# Reading mutations in a minibinder against a Flavobacterium Hpt domain

The starting design is an 81-residue minibinder that lays two helices against a mostly helical Hpt domain-containing protein from Flavobacterium.

Target sequence: MEEPNFTYLNSLTAGDKAFEEKILKIIITEFPEEKNLYLNNIILNKLDQAANNVHKIKHKISLLGLEQSYGLASQHELNLINDNSILHEDFTEILNTINRFLKEL

Starting binder: MSEEERRMRRREKRLRLILFLRKVAARLIERVREPLSRGGVTEEEVLEKIERVVGALKLLMRVVEEEEEKEEEEEEDLWDL

Predicted structure:
């Protein structure tokens, strides 16, 4: 099972912990609202808007080192643009994993 | 603090940010370049790596923008009496 981590973020910031912490703060601050917007748009069957939510969330997925989940999120985004939400449950599990990880920080 | 000292601090801060952004950009480019030089990557894999780089750059630019906004707010506070 793929677990969130800071390997990619640390590599990207060249070990600059102050900059790394600022990026992490943005993730912590924005992710809960982005998750809620996504879920609401799914409930309202606004799949194009849900795809926009997935687009923003997937870059945070990438920064948290979740390479396989990024690929799933990218496919989910494309599916939603085509009125197909087949990956919704799998994507929601990714969101829950990230939520637990961020709460334990 | 004199106006000249504030100009020097802003110039120094911007230079540090520019140098930092150059380091980050080089690392992002290498994450795409290295797999390409090894071979064996599909077009889809290359596009995915590029998209990840674009997403990371967007977040980094937001950090820069927030620091510039804080500097502007500090200057405005000095003008509000």
């Amino acid at each position: 099972m793929e677990e969130p981590n800071f390997t990619y973020l640390n590599s990207l910031t060249a070990g600059d912990k102050a900059f790394e912490e600022k990026i992490l703060k943005i993730i912590i601050t924005e992710f809960p609202e982005e998750k809620n917007l996504y879920l609401n748009n799914i409930i309202l069957n606004k799949l194009d808007q849900a795809a926009n939510n997935v687009h923003k969330i997937k870059h945070k997925i990438s920064l948290l080192g979740l390479e396989q989940s990024y690929g799933l999120a990218s496919q989910h985004e494309l599916n939603l643009i085509n009125d197909n939400s087949i990956l919704h449950e799998d994507f929601t599990e990714i969101l829950n994993t990230i939520n637990r990880f961020l709460k334990e920080l | 603090m004199s106006e000249e000292e504030r100009r020097m601090r802003r110039r120094e801060k911007r230079l540090r940010l520019i140098l930092f952004l150059r380091k980050v950009a080089a690392r992002l480019i290498e994450r795409v370049r290295e797999p390409l030089s090894r071979g064996g990557v599909t077009e889809e894999e290359v596009l995915e790596k590029i998209e990840r780089v674009v997403g990371a750059l967007k977040l980094l630019m937001r950090v820069v923008e927030e620091e510039e906004e804080k500097e502007e707010e500090e200057e405005e506070d000095l003008w509000d009496l």

The structures and binding outcomes here are all predictions, with no affinity measurements behind them.

On binder helix 1, F20, V24 and L28 cover the target surface around L12 and F19, while R27 and R31 hydrogen-bond to target S11. On helix 2, L59, L60 and V63 pack against target F19, K22, I23 and L63. Charged residues border this hydrophobic patch: binder R52, for example, hydrogen-bonds to target S62 and forms a salt bridge with target E67.

Each variant is built on, and compared with, the best design so far, which I call the template.

## 1. E66A

If the binder is given E66A, it will likely bind the target no differently. The glutamate only grazes target I26 and the alanine makes no lasting contact, so there seems to be little to lose. The starting design remains the template.

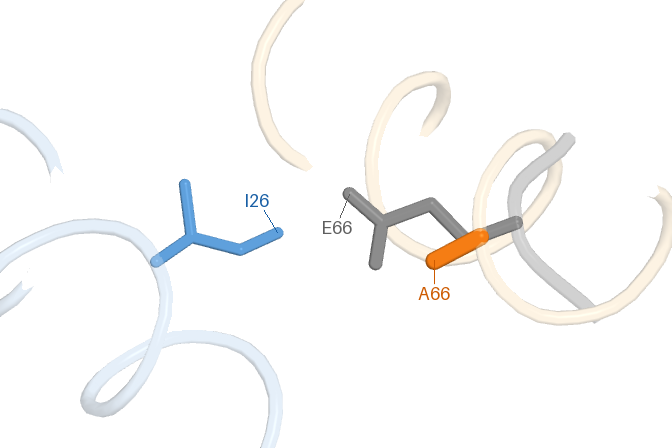
Binder E66A beside target I26, with the old side chain in gray, the new one in orange and target residues in blue. The close-ups each come from a single predicted structure, whose polar contacts are dashed; the text counts only contacts that most of the models share.

## 2. E48K/K58M

If the binder takes on E48K/K58M, its engagement with the target will likely be preserved. Binder E48 packs against target Y70, which the lysine only brushes, and binder position 58 makes no consistent contact either way. The charge reversal at 48 appears tolerated, but neither mutation is kept.

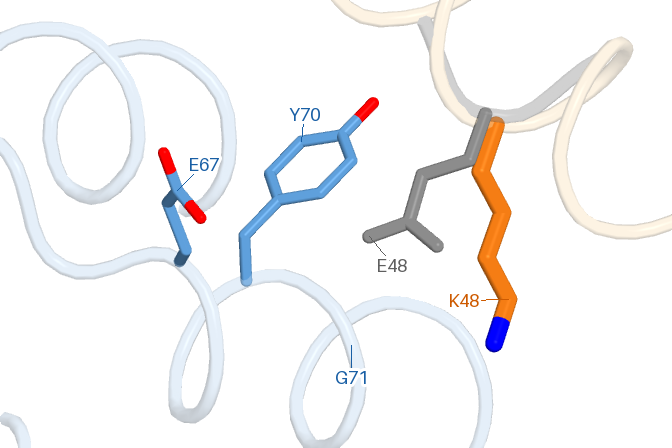
E48K near target E67, Y70 and G71.

## 3. V24W/R62A

Binding-wise, the V24W/R62A variant is predicted to be unchanged, though its pose is uncertain. In the template, binder V24 packs on target L12 and binder R62 pairs with target E30. Alanine cannot make that salt bridge, and without a reliable pose I would not conclude that tryptophan fits at 24. The template stays.

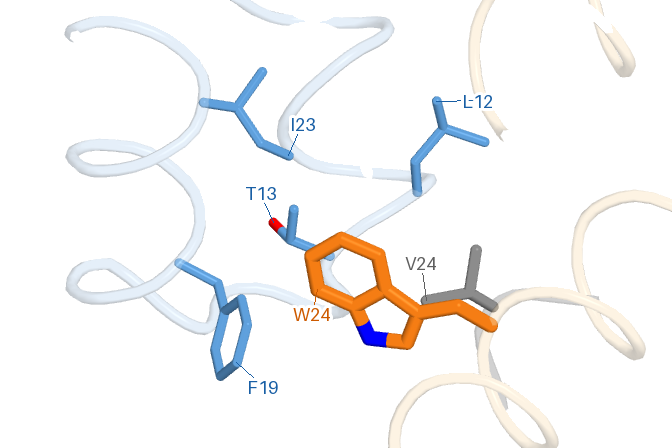
V24W with target L12, T13, F19 and I23.

## 4. R27K/E48H/E66S

All told, the R27K/E48H/E66S variant is expected to bind about as well as the template. Binder K27 rests against target S11, giving up arginine's backbone hydrogen bond there and its packing on target A14. Binder H48 skims target Y70 and S74, and S66 makes no steady contact. The lost hydrogen bond looks dispensable, and nothing carries forward.

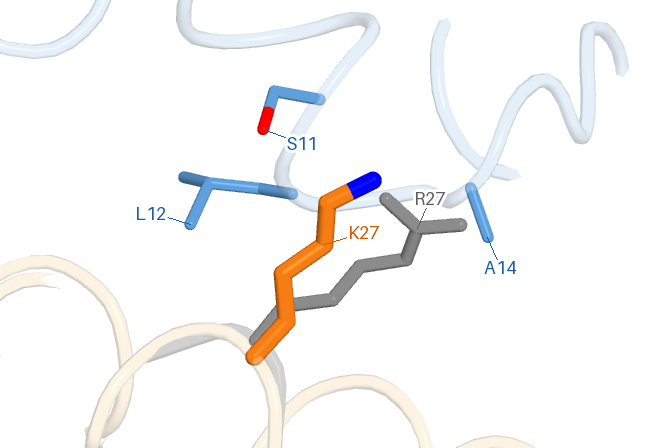
R27K beside target S11, L12 and A14.

## 5. L21I/E51D

The predicted binding call for L21I/E51D is a gain. Binder position 21 has no steady contact before or after. The shorter D51 loses glutamate's salt bridge to target K58 and hydrogen bond to target Y70, but also no longer sits close to the like-charged target E77. Elsewhere, binder V63 picks up target I26.

Relief of repulsion may contribute, although the contacts give no clear explanation and the mutations are not separated. This becomes the template.

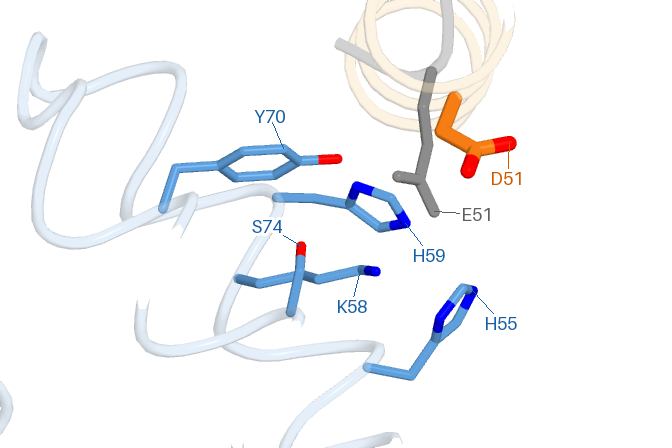
E51D among target H55, K58, H59, Y70 and S74.

## 6. V24A/E48H

The modeled complex suggests that V24A/E48H tightens binding relative to the template. Binder A24 still packs on target L12, and H48 on target Y70. Around them, binder L28 reaches target Y8, K49 pairs with target E67, and R27 regains its backbone hydrogen bond to target S11, while packing on target I26 recedes.

A smaller residue at 24 may let the helix settle differently, but neither mutation can be credited alone. Both join the template.

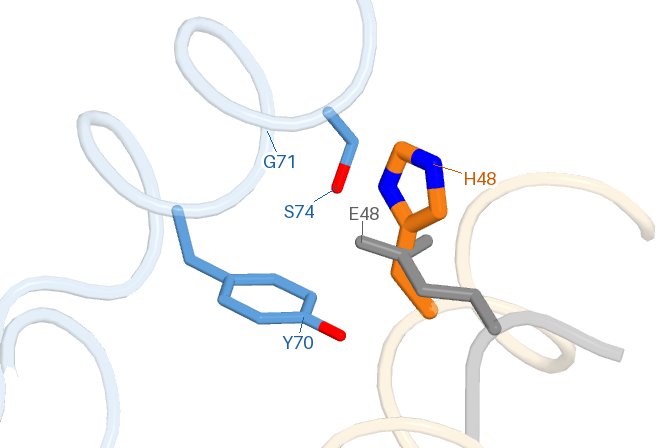
E48H beside target Y70, G71 and S74.

## 7. K49Y/L60G

If the binder is given K49Y/L60G, it will likely bind the target much worse. No reliable pose emerges. Tyrosine cannot replace binder K49's salt bridge with target E67, and glycine removes the leucine that packs on target L12. Glycine also tends to destabilize helices, so both packing and fold could suffer. The template is retained.

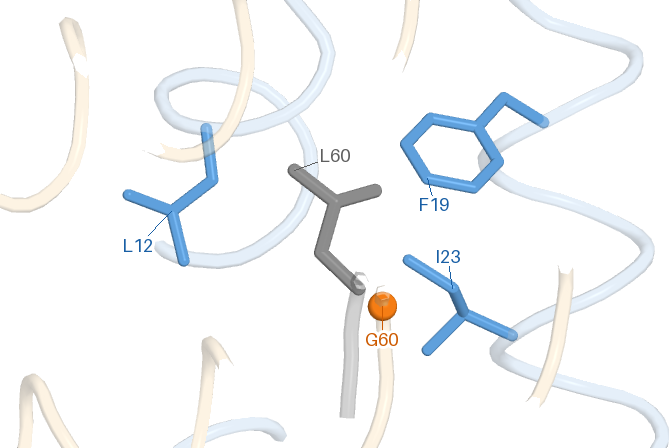
L60G with target L12, F19 and I23.

## 8. H48E/L60A

If the binder takes on H48E/L60A, its engagement will likely be impaired. Binder E48 packs on target Y70 as the histidine does, but A60 makes only glancing contact with target F19 and I23. Binder L17 also loses target F19, and L59 loses target I26. I suspect an underfilled hydrophobic patch, though the reversion at 48 may share the blame. Both mutations are dropped.

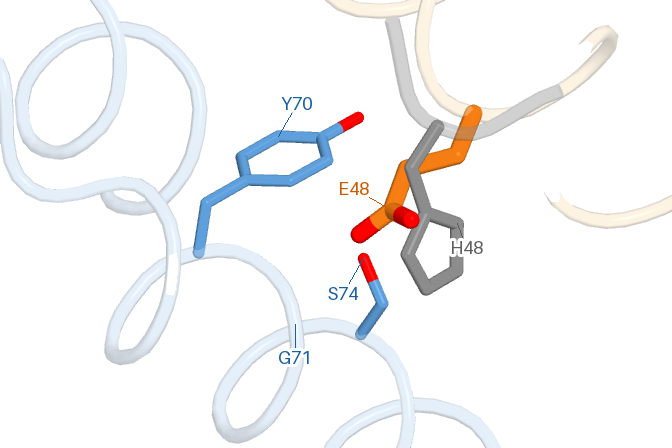
H48E near target Y70, G71 and S74.

## 9. L17F/R62D/V63E

Binding-wise, the L17F/R62D/V63E variant is predicted to be unchanged. Binder F17 keeps its contact with target F19 and adds K22. Binder D62 gives up the salt bridge to target E30, along with arginine's closeness to the positive target K60. Binder E63 leaves target F19 and K22 for I26, near the like-charged E30. Extra packing by binder F17 and F20 may offset these costs. The template stands.

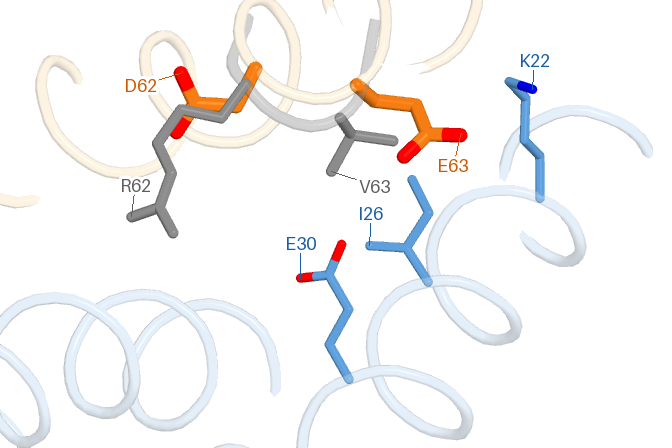
V63E and R62D near target K22, I26 and E30, with the old binder laid onto the new pose.

## 10. F20L/R27E/L59M

All told, the F20L/R27E/L59M variant is expected to bind no differently. Binder L20 keeps target D16 and F19 but releases T13. Binder E27 packs on target L12 in place of arginine's contacts with S11 and A14. Binder M59 retains target I23, I26 and L63 and extends to K60. A flat result could hide opposing effects, and the set is not adopted.

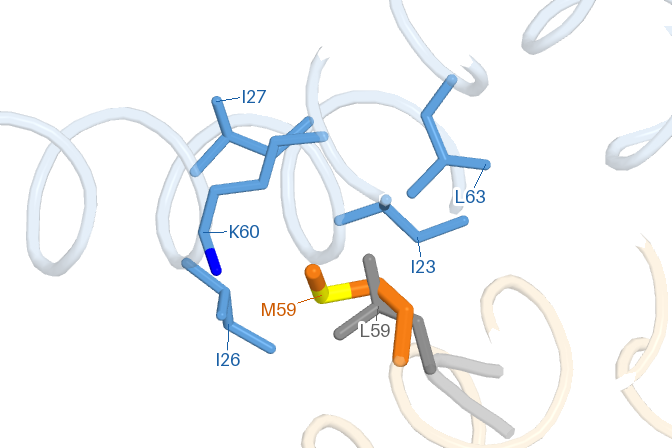
L59M among target I23, I26, I27, K60 and L63.

## 11. F20L

The predicted binding call for F20L alone is a gain. Phenylalanine spans target T13, D16 and F19, whereas leucine packs only on F19. Binder I21 and L60 now reach that ring too, and R27 shifts onto target L12.

The smaller hydrophobe plausibly lets its neighbors close around target F19. The result also suggests that R27E/L59M masks this benefit in variant 10. F20L enters the template.

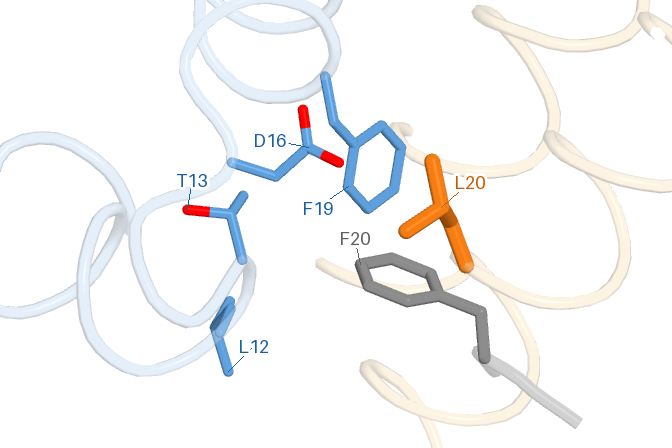
F20L with target L12, T13, D16 and F19.

## 12. A24G/R52Y/V63A

The modeled complex suggests that A24G/R52Y/V63A greatly loosens binding, and the pose is unreliable. In the template, binder R52 packs on target Y8, S62 and Y70, hydrogen-bonds to the side chain and backbone of S62, and pairs with target E67. Tyrosine cannot supply that charge. V63A also trims a side chain that packs on target K22 and I23, and A24G may weaken helix 1. Any of these could matter, and none is kept.

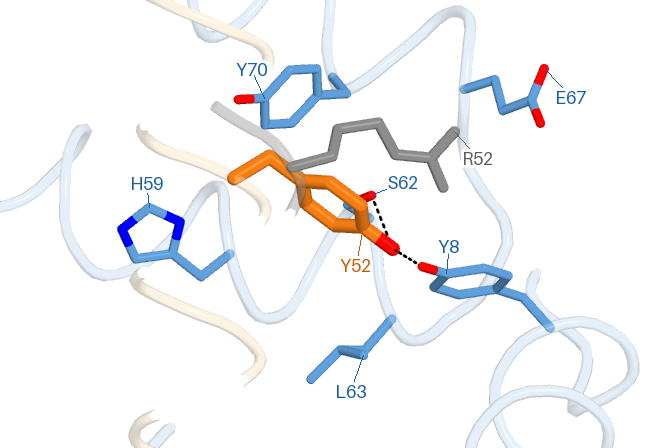
R52Y among target Y8, H59, S62, L63, E67 and Y70.

## 13. L28F/L59I/L60W

If the binder is given L28F/L59I/L60W, it will likely bind far worse. Binder F28 loses leucine's packing on target L12, and I59 trades target I26 for H59. Binder W60 spreads beyond target F19 and I23 to L9, L12 and T13, while binder I21 and R27 lose their hold on F19 and L12, respectively. The bulky indole may displace its neighbors, so touching more target need not mean fitting better. The template stays.

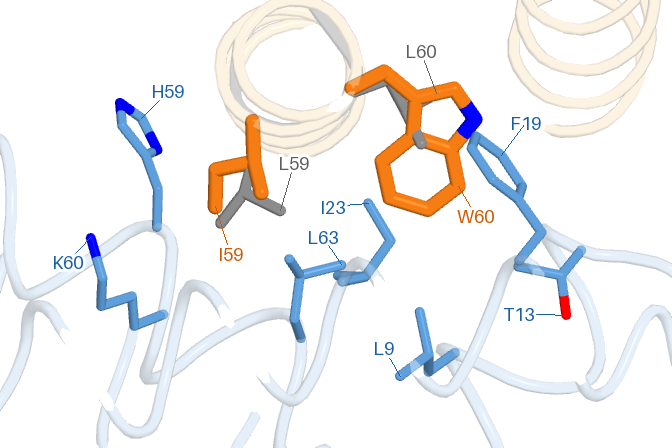
L59I and L60W with target L9, T13, F19, I23, H59, K60 and L63.

## 14. M8A/K70Q

If the binder takes on M8A/K70Q, its engagement will likely be preserved. Binder position 8 has no steady contact either way. Glutamine at binder position 70 removes a positive charge near target K22 and just grazes target K25. That peripheral repulsion probably costs little, and the template is unchanged.

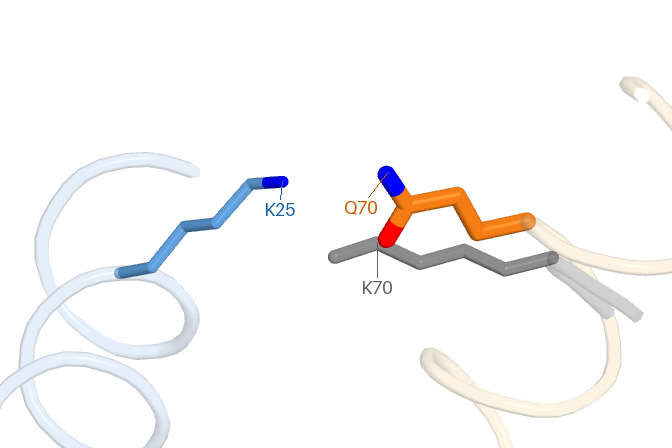
Binder K70Q near target K25.

## 15. L20V/K58S

Binding-wise, the L20V/K58S variant is predicted to be severely impaired. Binder V20 still packs on target F19, and serine at 58 loses only a faint contact with target H55. Binder R27 loses a hydrogen bond to the backbone of target L12, but D51 gains a salt bridge to target K58.

These contacts do not explain so large a drop. Valine's shorter reach and poorer helix propensity are possible causes. The variant is discarded.

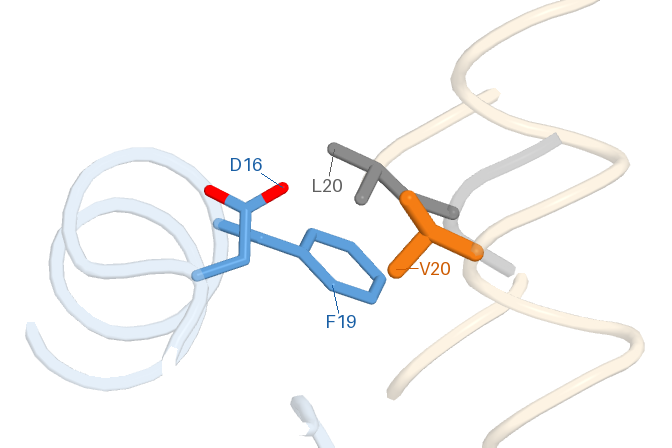
L20V beside target D16 and F19.

## 16. K23R/L47A/E66A

All told, the K23R/L47A/E66A variant is expected to bind more strongly. Binder positions 23 and 47 make no steady contact before or after, and A66 merely brushes target I26, where the glutamate packs. The gain in contacts is at binder D51, which now pairs with target K58 and hydrogen-bonds to target Y70.

E66A alone is neutral in variant 1, on an earlier template, so the benefit may be indirect or depend on context. All three mutations carry forward.

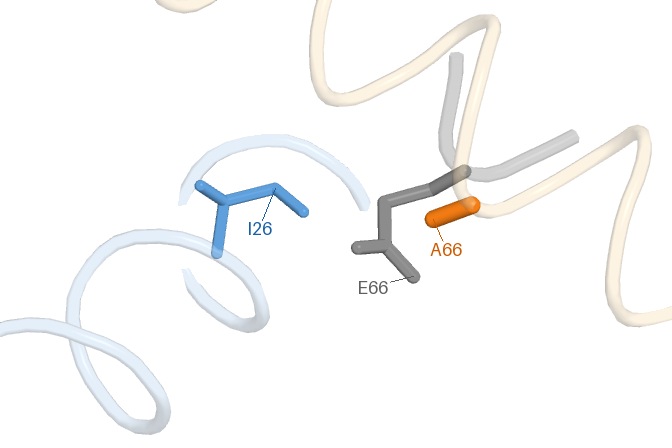
Binder E66A next to target I26.

## 17. E34R/E43R/R52K

The predicted binding call for E34R/E43R/R52K is no change. Binder positions 34 and 43 have no lasting target contact. Binder K52 keeps the salt bridge to target E67 and the packing on S62 and Y70, but loses target Y8 and the hydrogen bonds to S62. A long, positive side chain may therefore matter more than those hydrogen bonds. The template keeps its arginine and both glutamates.

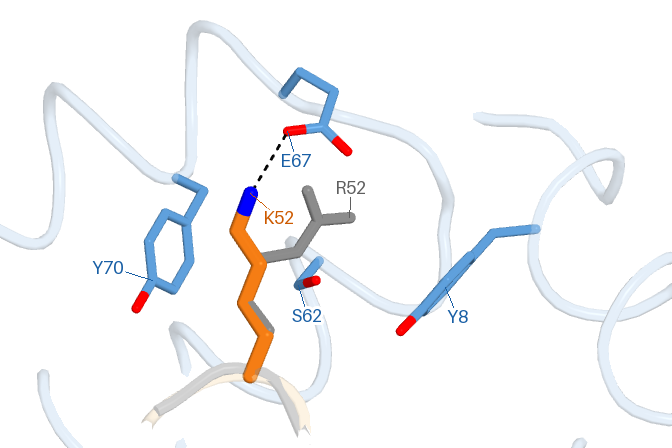
R52K with target Y8, S62, E67 and Y70.

## 18. A24Y/R62H/V63D

The modeled complex suggests that A24Y/R62H/V63D sharply loosens binding, with no dependable pose. Tyrosine replaces a small binder residue lying against target F19, histidine is unlikely to keep the salt bridge to target E30, and aspartate puts a charge where valine packs on target K22 and I23. Variants 3 and 9 change these positions without a comparable loss, so the combination or the current template may be responsible. Nothing is kept.

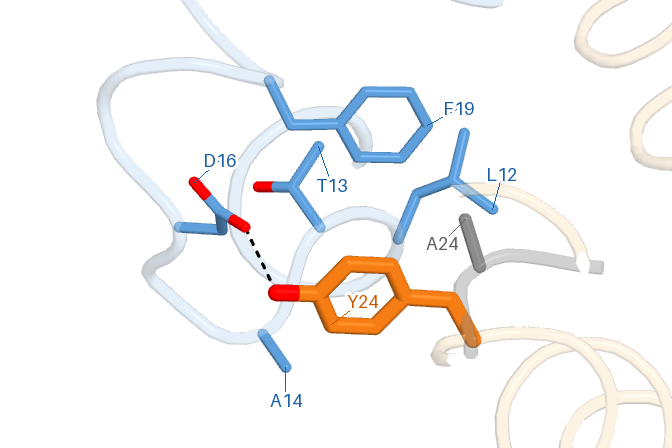
A24Y among target L12, T13, A14, D16 and F19.

## 19. L15E/V63L

If the binder is given L15E/V63L, it will likely bind no differently. Binder position 15 makes no steady contact. Binder L63 keeps target K22 and exchanges I23 for F19 and I26, suggesting room for either hydrophobe. The template stays.

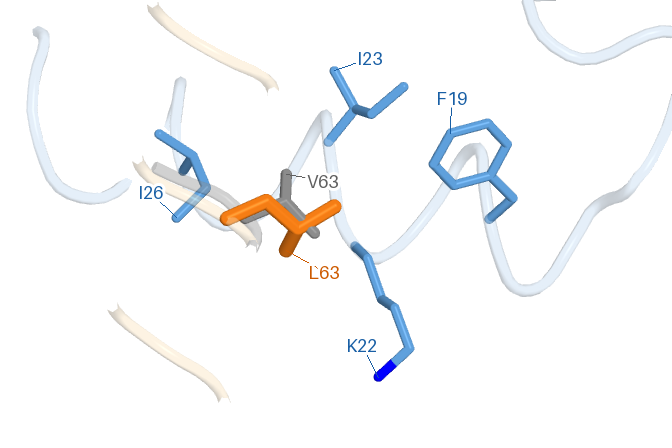
V63L with target F19, K22, I23 and I26.

## What this target wants from a binder

The best design is variant 16, which carries F20L/L21I/K23R/V24A/L47A/E48H/E51D/E66A. It is predicted to bind far better than the start, with a confidently modeled interface.

Final binder: MSEEERRMRRREKRLRLILLIRRAAARLIERVREPLSRGGVTEEEVAHKIDRVVGALKLLMRVVEAEEEKEEEEEEDLWDL

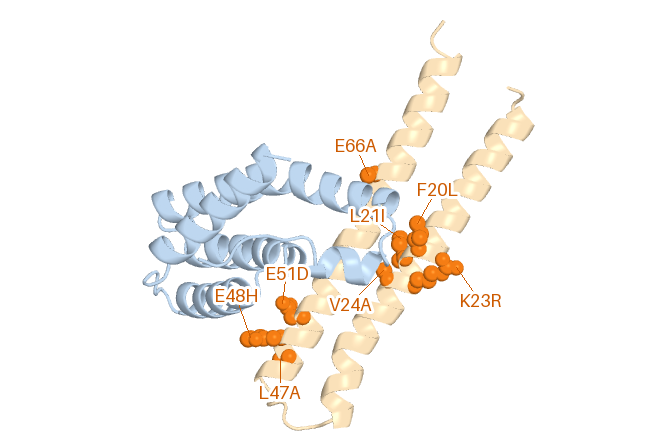
The final complex, with the target in pale blue, the binder in pale orange and side chains that differ from the start as orange spheres.

The predictions favor a close hydrophobic fit around target F19, supplied by binder L17, L20, I21, A24 and L60. Binder L59 and V63 extend it over target I23, and L28 covers target L12. Leucine at 20 has the cleanest support, beating phenylalanine in a single mutation. The favored designs also keep leucine at 60 and a small residue at 24.

Around that patch, the models favor complementary polar groups. Binder position 52 suits a long cation, arginine or lysine, facing target E67. Binder D51 meets target K58, H59 and Y70, with H48 also against Y70. Binder R27 and R31 hydrogen-bond to target L12 and S11, while binder R16, R62 and E67 pair with target D16, E30 and K22, respectively. Some of these edge contacts, notably at 27 and 62, appear replaceable.

The predictions argue against glycine, alanine or tryptophan at binder position 60, valine at 20, tyrosine at 52, and tyrosine at 24 together with aspartate at 63. Each warning comes from a variant with several mutations, so the individual blame is uncertain. Overall, they favor medium-sized aliphatic side chains that fit together around target F19, bordered by matching charges.